Mutating a nanobody against a DUF982 protein

The target is a DUF982 domain-containing protein from Rhizobiaceae, possibly one domain of it: MTTHKTGKWLRAVFVEIEFEEETAVLQIDNTREAAECLSNLWPYDDGIEFLNAVRLCSAAMDGRTDDESARVAFMAAAMEADIAVPIH

The starting binder is a nanobody, numbered sequentially along its chain: DVQLVESGGGLVQAGGSLRLSCAASGFTFSDYFMYWGRQAPGKGREWVSGISGGGSSIAYASSVKGRFTISRDNAKNTLYLQMNNLKPEDTALYYCARYTRIGGRRYSYWGQGTQVTVSS

Predicted complex (target, then binder):
Amino acid sequence: MTTHKTGKWLRAVFVEIEFEEETAVLQIDNTREAAECLSNLWPYDDGIEFLNAVRLCSAAMDGRTDDESARVAFMAAAMEADIAVPIH
Amino acid sequence: DVQLVESGGGLVQAGGSLRLSCAASGFTFSDYFMYWGRQAPGKGREWVSGISGGGSSIAYASSVKGRFTISRDNAKNTLYLQMNNLKPEDTALYYCARYTRIGGRRYSYWGQGTQVTVSS
Repeated sequence: MTTHKTGKWLRAVFVEIEFEEETAVLQIDNTREAAECLSNLWPYDDGIEFLNAVRLCSAAMDGRTDDESARVAFMAAAMEADIAVPIH
Repeated sequence: DVQLVESGGGLVQAGGSLRLSCAASGFTFSDYFMYWGRQAPGKGREWVSGISGGGSSIAYASSVKGRFTISRDNAKNTLYLQMNNLKPEDTALYYCARYTRIGGRRYSYWGQGTQVTVSS
């Protein structure tokens, strides 16, 4: 079983996640971790872009679409939730 | 059944180090974002550090950044917290936790915790 990141993105997406009373920025640079972030950490579960990102990340991990499509969908979900962080 | 069992706490002098371990069972450990929290006597719970399932995304509370290091060994289903340069204000019950989502809400499942006491 491979231990390397599968679905590595050429450009990371940065998201600001609230943890209790702390806020931290996570660098998401692959589809599997994007899917984890959506399922474990996302502030909402009913946004249109959120649902699309869940679908496309799952499809990319199954080989039914490419990782860039998952990344674009993840970015759109982060913008929808107002947690996307601009890169310097 | 989900179980999280912390160990490695104890009494240590200020400036000292401890390494905490959390043995996980009952779920696919590598699929979950894991975190350490702590609770000092008479205070609310404080988030300390978290790490993604694959280990590549890591975050720290500002109060511990630079002193604590979170890690995981997915082959051993174990989460770690290396604590260096300990201070009396780090005294707390330390627990590991798993985030999950149930019914549209983010939920945490916690272990029982391990006590860390830092004397001056």

Nothing here is measured; every structure and every effect on binding is a computed prediction.

Q: Binder Tyr99, in CDR3, rests against target Phe19 and Leu41. What is the binding consequence of Tyr99Leu?

A: Reduced binding is predicted, so the starting design remains the incumbent. Leucine reaches the same two residues, but binder Phe33 loses a backbone hydrogen bond to target Asn40. Target Glu22 also loses touch with binder Trp47 and sits near the like-charged binder Glu46. These shifts may outweigh a new bond from binder Arg101 to the backbone of target Tyr44.

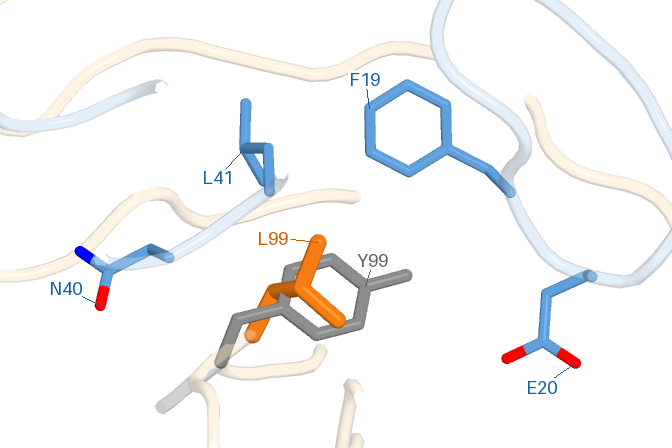
Tyr99Leu beside target Phe19 and Leu41, with the old side chain gray, the new one orange and target residues blue. The close-ups each come from a single predicted structure, whose polar contacts are dashed; the text follows the consensus of the predictions, so the two can differ.

Q: Binder Tyr32, in CDR1, only grazes target Glu36 and Asn40. What does Tyr32Glu do to binding?

A: It impairs predicted binding, and the mutant cannot be placed reliably on the target. A negative charge near target Glu36 may be repelled, or the lost ring may help shape the loop.

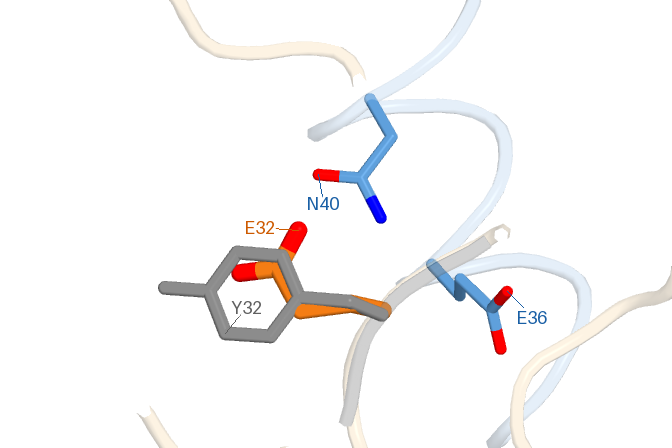
Tyr32Glu with target Glu36 and Asn40.

Q: Binder Phe33 lies against target Phe19, Asn40 and Leu41, and binder Arg101 contacts target Trp42 and bonds to its backbone. Binder Asp31 skims target Glu36 and Asn40, as binder Tyr35 does target Glu20. Say we introduce Asp31Glu, Phe33Leu, Tyr35Trp and Arg101Glu: gain, loss or no real change?

A: A large predicted loss, with no dependable bound structure. Shrinking a central hydrophobic residue and reversing a positive charge beside an acidic surface are both plausible causes, but the four mutations cannot be separated.

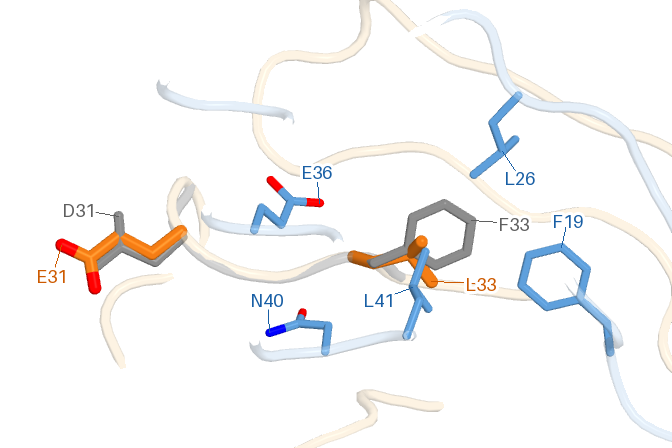
Phe33Leu and Asp31Glu, overlaid on the earlier pose, with target Phe19, Glu36, Asn40 and Leu41.

Q: Binder Ser56, in CDR2, hydrogen-bonds to target Glu33 through both backbone and side chain. Would Ser56Lys be worth keeping?

A: Not especially; predicted binding hardly changes, and the incumbent stays. Lysine trades those bonds for a salt bridge to target Asp29, while coming close to the positive target Lys8. The gains and costs seem to cancel.

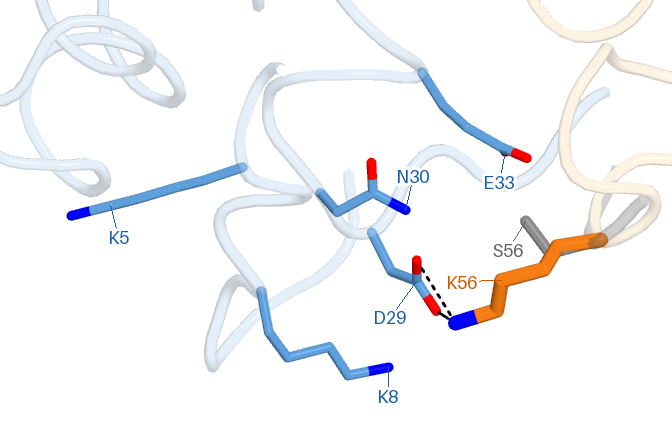
Ser56Lys with target Lys8, Asp29 and Glu33.

Q: Besides covering target Phe19 and Leu41, binder Phe33 in CDR1 makes backbone hydrogen bonds to target Glu36 and Asn40. Would Phe33Val be a stronger or weaker candidate?

A: Far weaker, by prediction, and no convincing pose emerges. Valine is hydrophobic too, but is probably too short to fill the space the ring occupies.

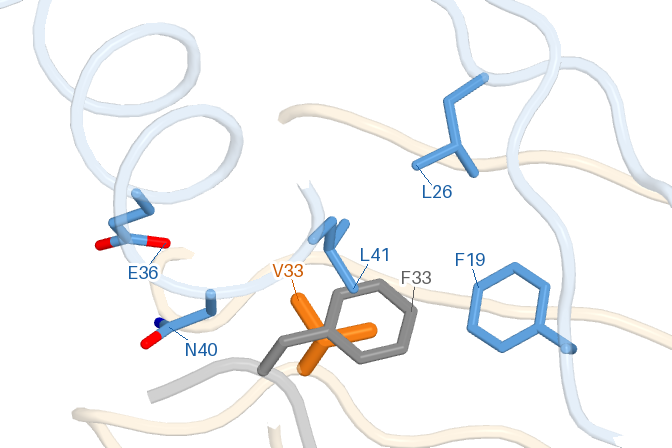
Phe33Val with target Phe19, Leu26, Glu36, Asn40 and Leu41.

Q: The hydroxyl of binder Ser52, in CDR2, hydrogen-bonds to target Glu33. How does Ser52Lys look for binding?

A: Poor; modelled binding deteriorates and the pose becomes uncertain. Lysine could in principle pair with glutamate, but its long chain may not fit where a small hydroxyl already reaches.

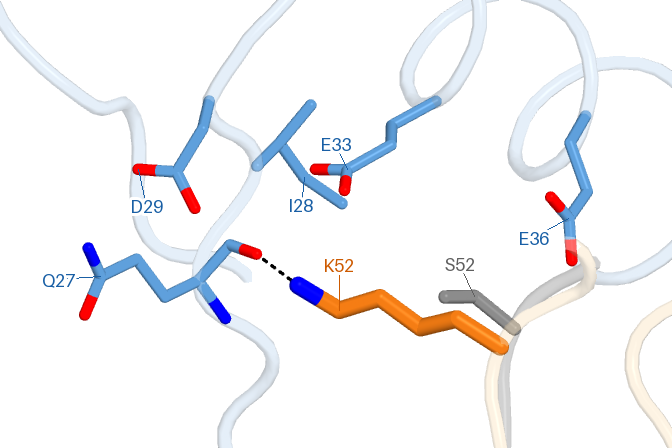
Ser52Lys with target Asp29, Glu33 and Glu36.

Q: Binder Ser30, in CDR1, makes only glancing contact with target Arg32. What follows for binding from Ser30Gln?

A: Essentially unaltered binding is predicted, and serine stays. Glutamine finds no lasting partner, which suggests that this position lies at the edge of the interface.

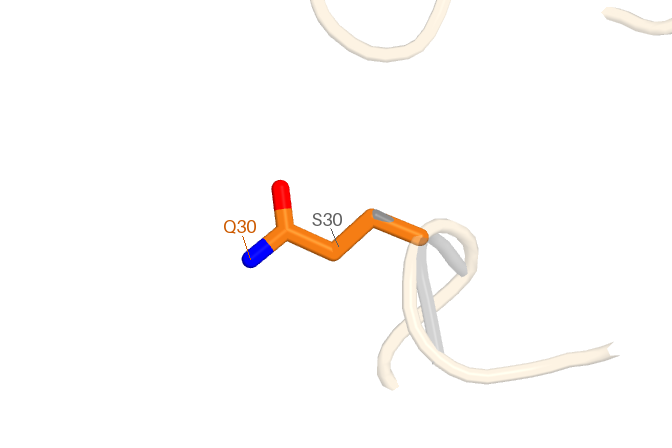
Ser30Gln, with no target residue near enough to draw.

Q: Binder Ser57, in CDR2, hydrogen-bonds to target Glu33 and the backbone of target Gln27. What does Ser57Thr do to binding?

A: It enhances predicted binding, and this mutant becomes the incumbent. Threonine keeps both bonds and adds contact with target Leu26, probably because it offers a methyl group alongside the hydroxyl. Elsewhere, binder Tyr35 meets target Phe19, and binder Arg45 forms a salt bridge with target Glu20. Binder Trp47 and Gly104 let go of target Glu22 and Asp45, respectively.

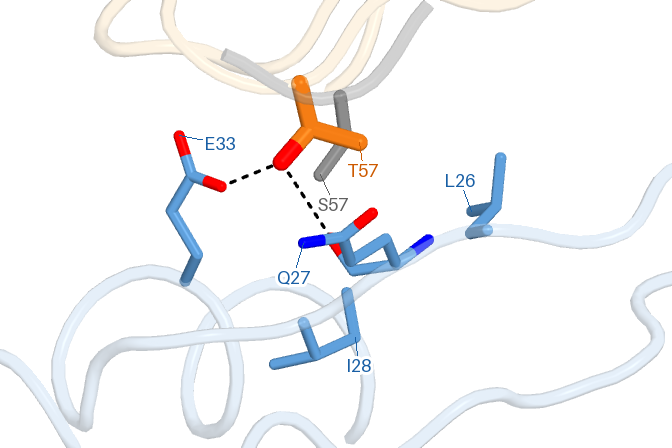
Ser57Thr with target Leu26, Gln27, Ile28 and Glu33.

Q: Binder Tyr32 now leans on target Asn40, binder Ser52 and Thr57 both bond to target Glu33, and binder Arg106 lies along target Leu41 and bonds to its backbone. Say we make Tyr32Asn, Ser52Tyr, Thr57Tyr and Arg106Tyr: gain, loss or no real change?

A: A large computed loss, leaving no trustworthy pose. Two bulky rings may crowd the spot where small hydroxyl residues meet target Glu33, though the other two mutations could also contribute.

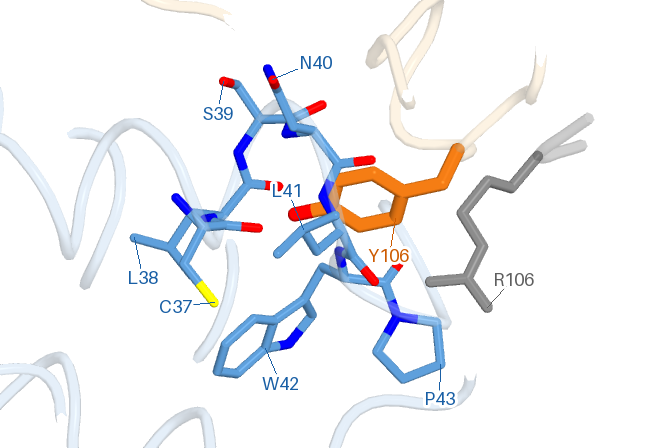
Arg106Tyr, overlaid on the earlier pose, with target Asn40, Leu41 and Trp42.

Q: Binder Thr57 touches target Leu26, Gln27 and Glu33. In CDR3, binder Arg106 holds target Leu41, while its neighbours Arg105 and Tyr107 have no consistent partner. Would Thr57Ser, Arg105Glu, Arg106Leu and Tyr107Phe be worth adopting together?

A: No, predicted binding declines sharply, and the binder's placement is unresolved. The mutant gives up the threonine methyl, removes two positive charges and adds a negative one. That probably suits this acidic site badly, but no single mutation can be blamed.

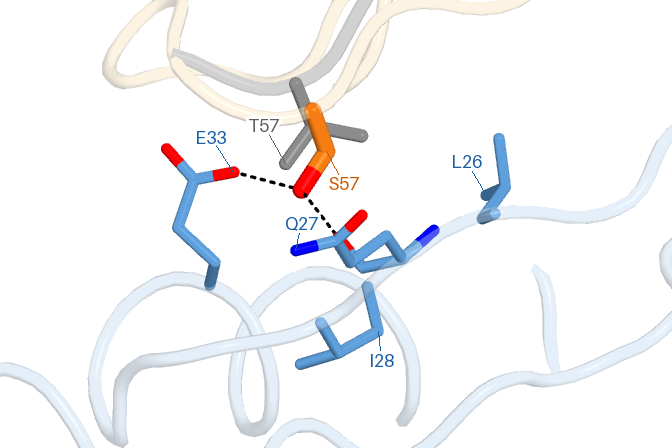
Thr57Ser with target Leu26, Gln27, Ile28 and Glu33.

Q: Binder Gly53, in CDR2, bonds through its backbone to target Glu36. Would Gly53Ala be a stronger or weaker candidate?

A: Much weaker, the prediction says. Alanine keeps the bond and adds side-chain contact with target Glu36, while binder Tyr35 loses contact with target Glu20. These changes do not explain so large a drop. Perhaps the loop needs a backbone shape that only glycine adopts easily.

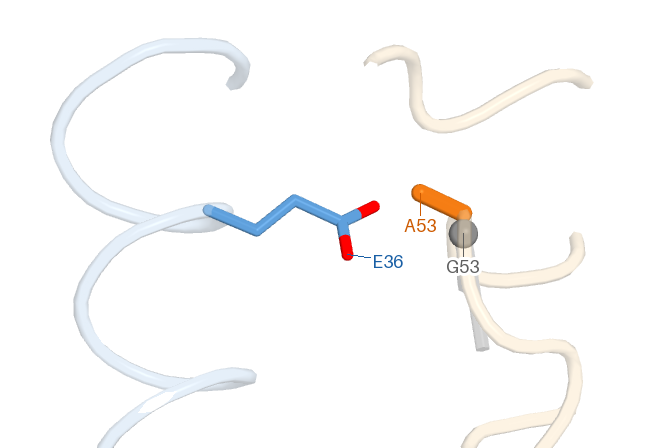
Gly53Ala with target Glu36.

Q: In the incumbent, binder Tyr99 contacts target Phe19 and Leu41 and bonds to the backbone of target Glu18. How does Tyr99Ile look for binding?

A: Promising: predicted binding improves, and Ile99 joins Thr57 in the incumbent. Isoleucine keeps both hydrophobic contacts and does without the hydrogen bond. Leucine touches the same pair yet fares worse in the starting design, so shape may matter, with isoleucine branching closer to the backbone. The two are tested in different backgrounds, however, and their contacts with this pair do not explain the difference.

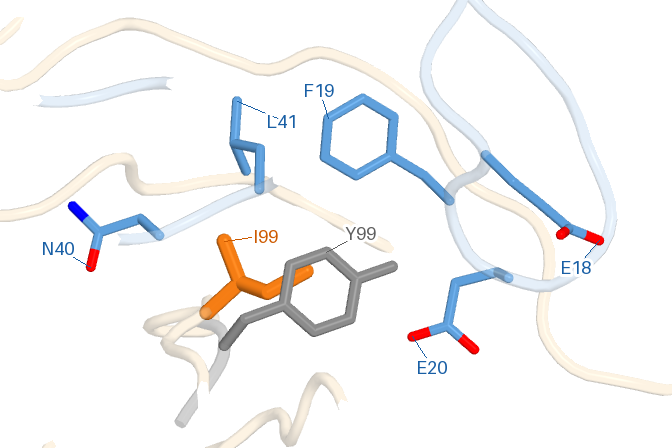
Tyr99Ile with target Glu18, Phe19 and Leu41.

Q: Binder Phe33 now contacts target Phe19, Leu26 and Leu41 and bonds to Glu36, while binder Thr100 bonds to target Asn40. Binder Tyr32 and Gly54 just brush the target helix around Glu36. What is the binding consequence of Tyr32Pro, Phe33Pro, Gly54Ile and Thr100Val?

A: Greatly reduced binding is predicted, in a different pose. Binder Pro33 only grazes target Asn40, and the other three new residues make no stable contact. Proline has no backbone NH to donate and valine has no hydroxyl, so lost hydrogen bonds and the lost ring may together dislodge the binder.

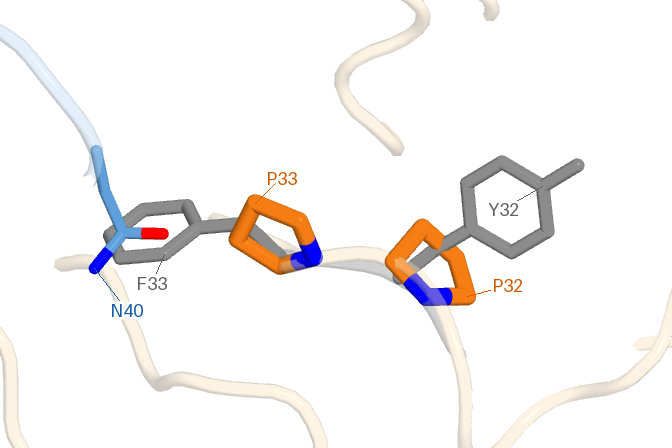
Phe33Pro and Tyr32Pro near target Asn40, with the old binder overlaid on the new pose.

Q: Binder Phe33 sits among target Phe19, Leu26 and Leu41, with its backbone bonded to target Glu36. What does Phe33Tyr do to binding?

A: It impairs modelled binding. The ring still meets target Phe19 and Leu41, but the Leu26 contact and the Glu36 bond disappear. Accommodating a hydroxyl in this nonpolar patch may nudge the residue out of position.

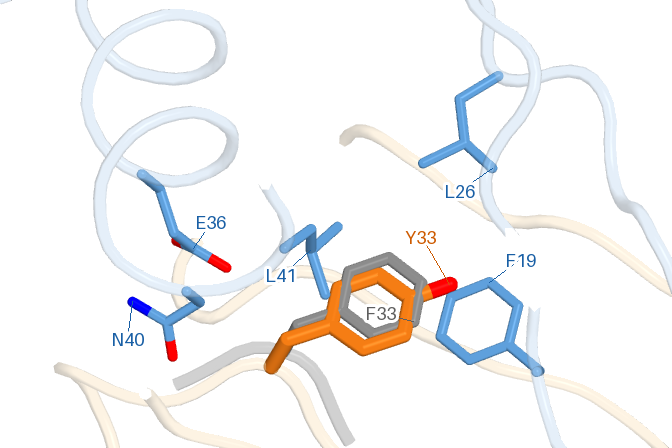
Phe33Tyr with target Phe19, Leu26, Glu36 and Leu41.

Q: Binder Phe33 occupies that same patch, binder Ser56 bonds to target Glu33, and binder Gly55 and Tyr107 have no regular target contact. Say we combine Phe33Tyr, Gly55Arg, Ser56Thr and Tyr107Phe: gain, loss or no real change?

A: A predicted gain, and all four enter the incumbent. Binder Tyr33 contacts target Phe19 and Leu41 and here retains the Glu36 bond. Binder Thr56 both bonds to and rests against target Glu33, which binder Arg55 lightly touches. Binder Phe107 finds no steady partner, while binder Arg101 gains contact with target Tyr44.

Since Phe33Tyr alone is unfavorable, the benefit presumably depends on its companions. A snugger threonine and extra positive charge near target Glu33 are candidates, but neither is tested alone.

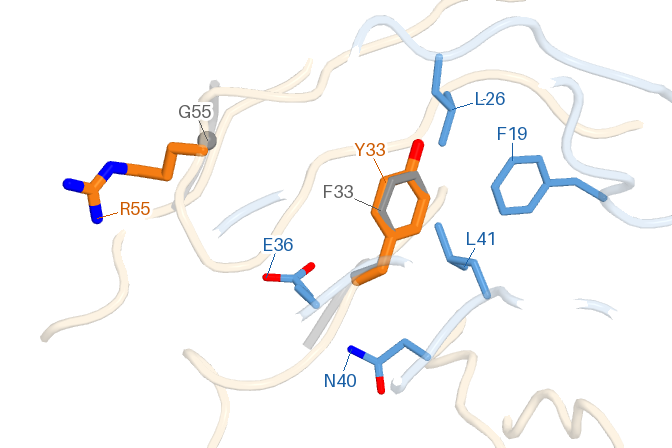
Phe33Tyr and Gly55Arg with target Phe19, Leu26, Glu36 and Leu41.

Q: Binder Arg101 stretches across target Ser39, Asn40, Trp42 and Tyr44 and forms a salt bridge with Asp45. Binder Arg106 contacts target Leu41 and Trp42 and bonds to the Glu18 backbone. Binder Gly54 skims target Glu33 and Glu36, and binder Ala59 the target strand from Ala24 to Leu26. Would Gly54Arg, Ala59Thr, Arg101Asn and Arg106Phe be worth keeping?

A: No, predicted binding falls steeply, and no pose is credible. Losing two well-connected arginines is a likely cause, since asparagine lacks their reach and charge and a phenylalanine ring cannot replace their hydrogen bonds. The CDR2 mutations may add to the damage.

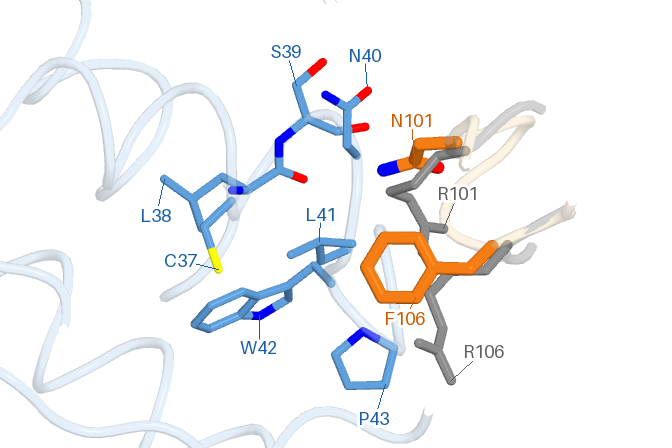
Arg101Asn and Arg106Phe, overlaid on the earlier pose, with target Ser39, Asn40, Leu41 and Trp42.

Q: Binder Gly53 still makes its backbone bond to target Glu36. How does Gly53His look for binding?

A: Very poor; computed binding deteriorates badly. The binder adopts another pose, in which histidine has no persistent target contact. Together with the alanine result, this suggests that the turn tolerates a side chain poorly.

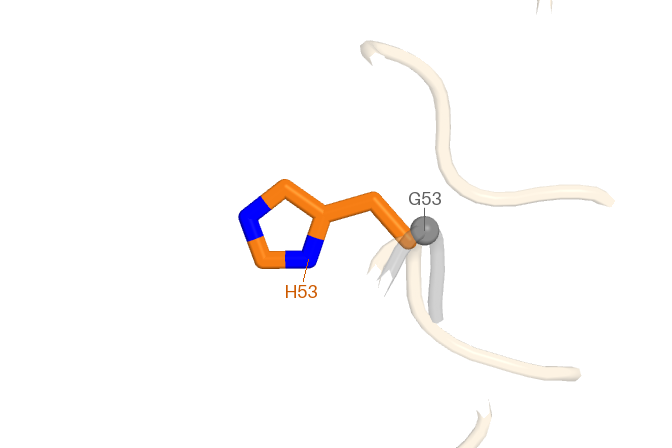
Gly53His, with the old binder overlaid on the new pose and no target residue near enough to draw.

The best design carries Phe33Tyr, Gly55Arg, Ser56Thr, Ser57Thr, Tyr99Ile and Tyr107Phe. It is predicted to bind far better than the starting nanobody, with moderate confidence in the modelled interface.

Its sequence is: DVQLVESGGGLVQAGGSLRLSCAASGFTFSDYYMYWGRQAPGKGREWVSGISGGRTTIAYASSVKGRFTISRDNAKNTLYLQMNNLKPEDTALYYCARITRIGGRRFSYWGQGTQVTVSS

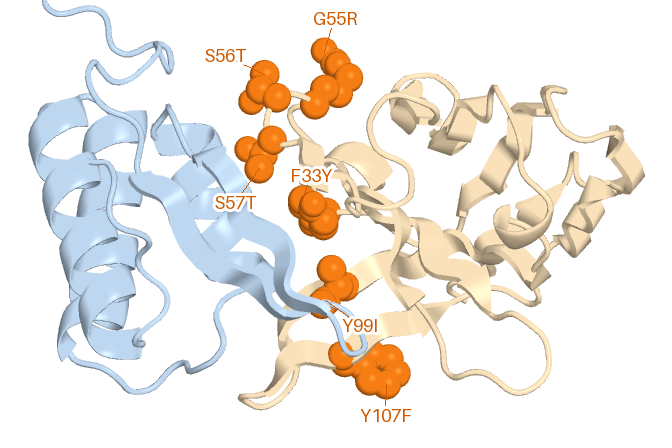
The final complex, with the target pale blue, the binder pale orange and side chains that differ from the start as orange spheres.

The predictions favor a binder that covers target Phe19 and Leu41 with an aromatic ring at position 33 and isoleucine at 99, supported by binder Tyr35 and Trp47. At binder position 33, phenylalanine beats tyrosine when nothing else changes. In CDR2, they favor small hydroxyl residues around target Glu33: serine at 52, threonine at 57, where it also reaches target Leu26, and serine or threonine at the more tolerant 56. Glycine at 53 supplies a backbone bond to target Glu36.

Around that core, the favored design meets acidic residues with arginine. Binder Arg45 pairs with target Glu20 and binder Arg101 with target Asp45, while binder Arg106 bonds to the backbone of target Glu18. The case for these rests on modelled contacts and, for 101 and 106, on combined mutants. The predictions argue against adding a side chain at binder position 53, putting a long one at 52, removing the ring at 33, or introducing negative charge facing this acidic surface.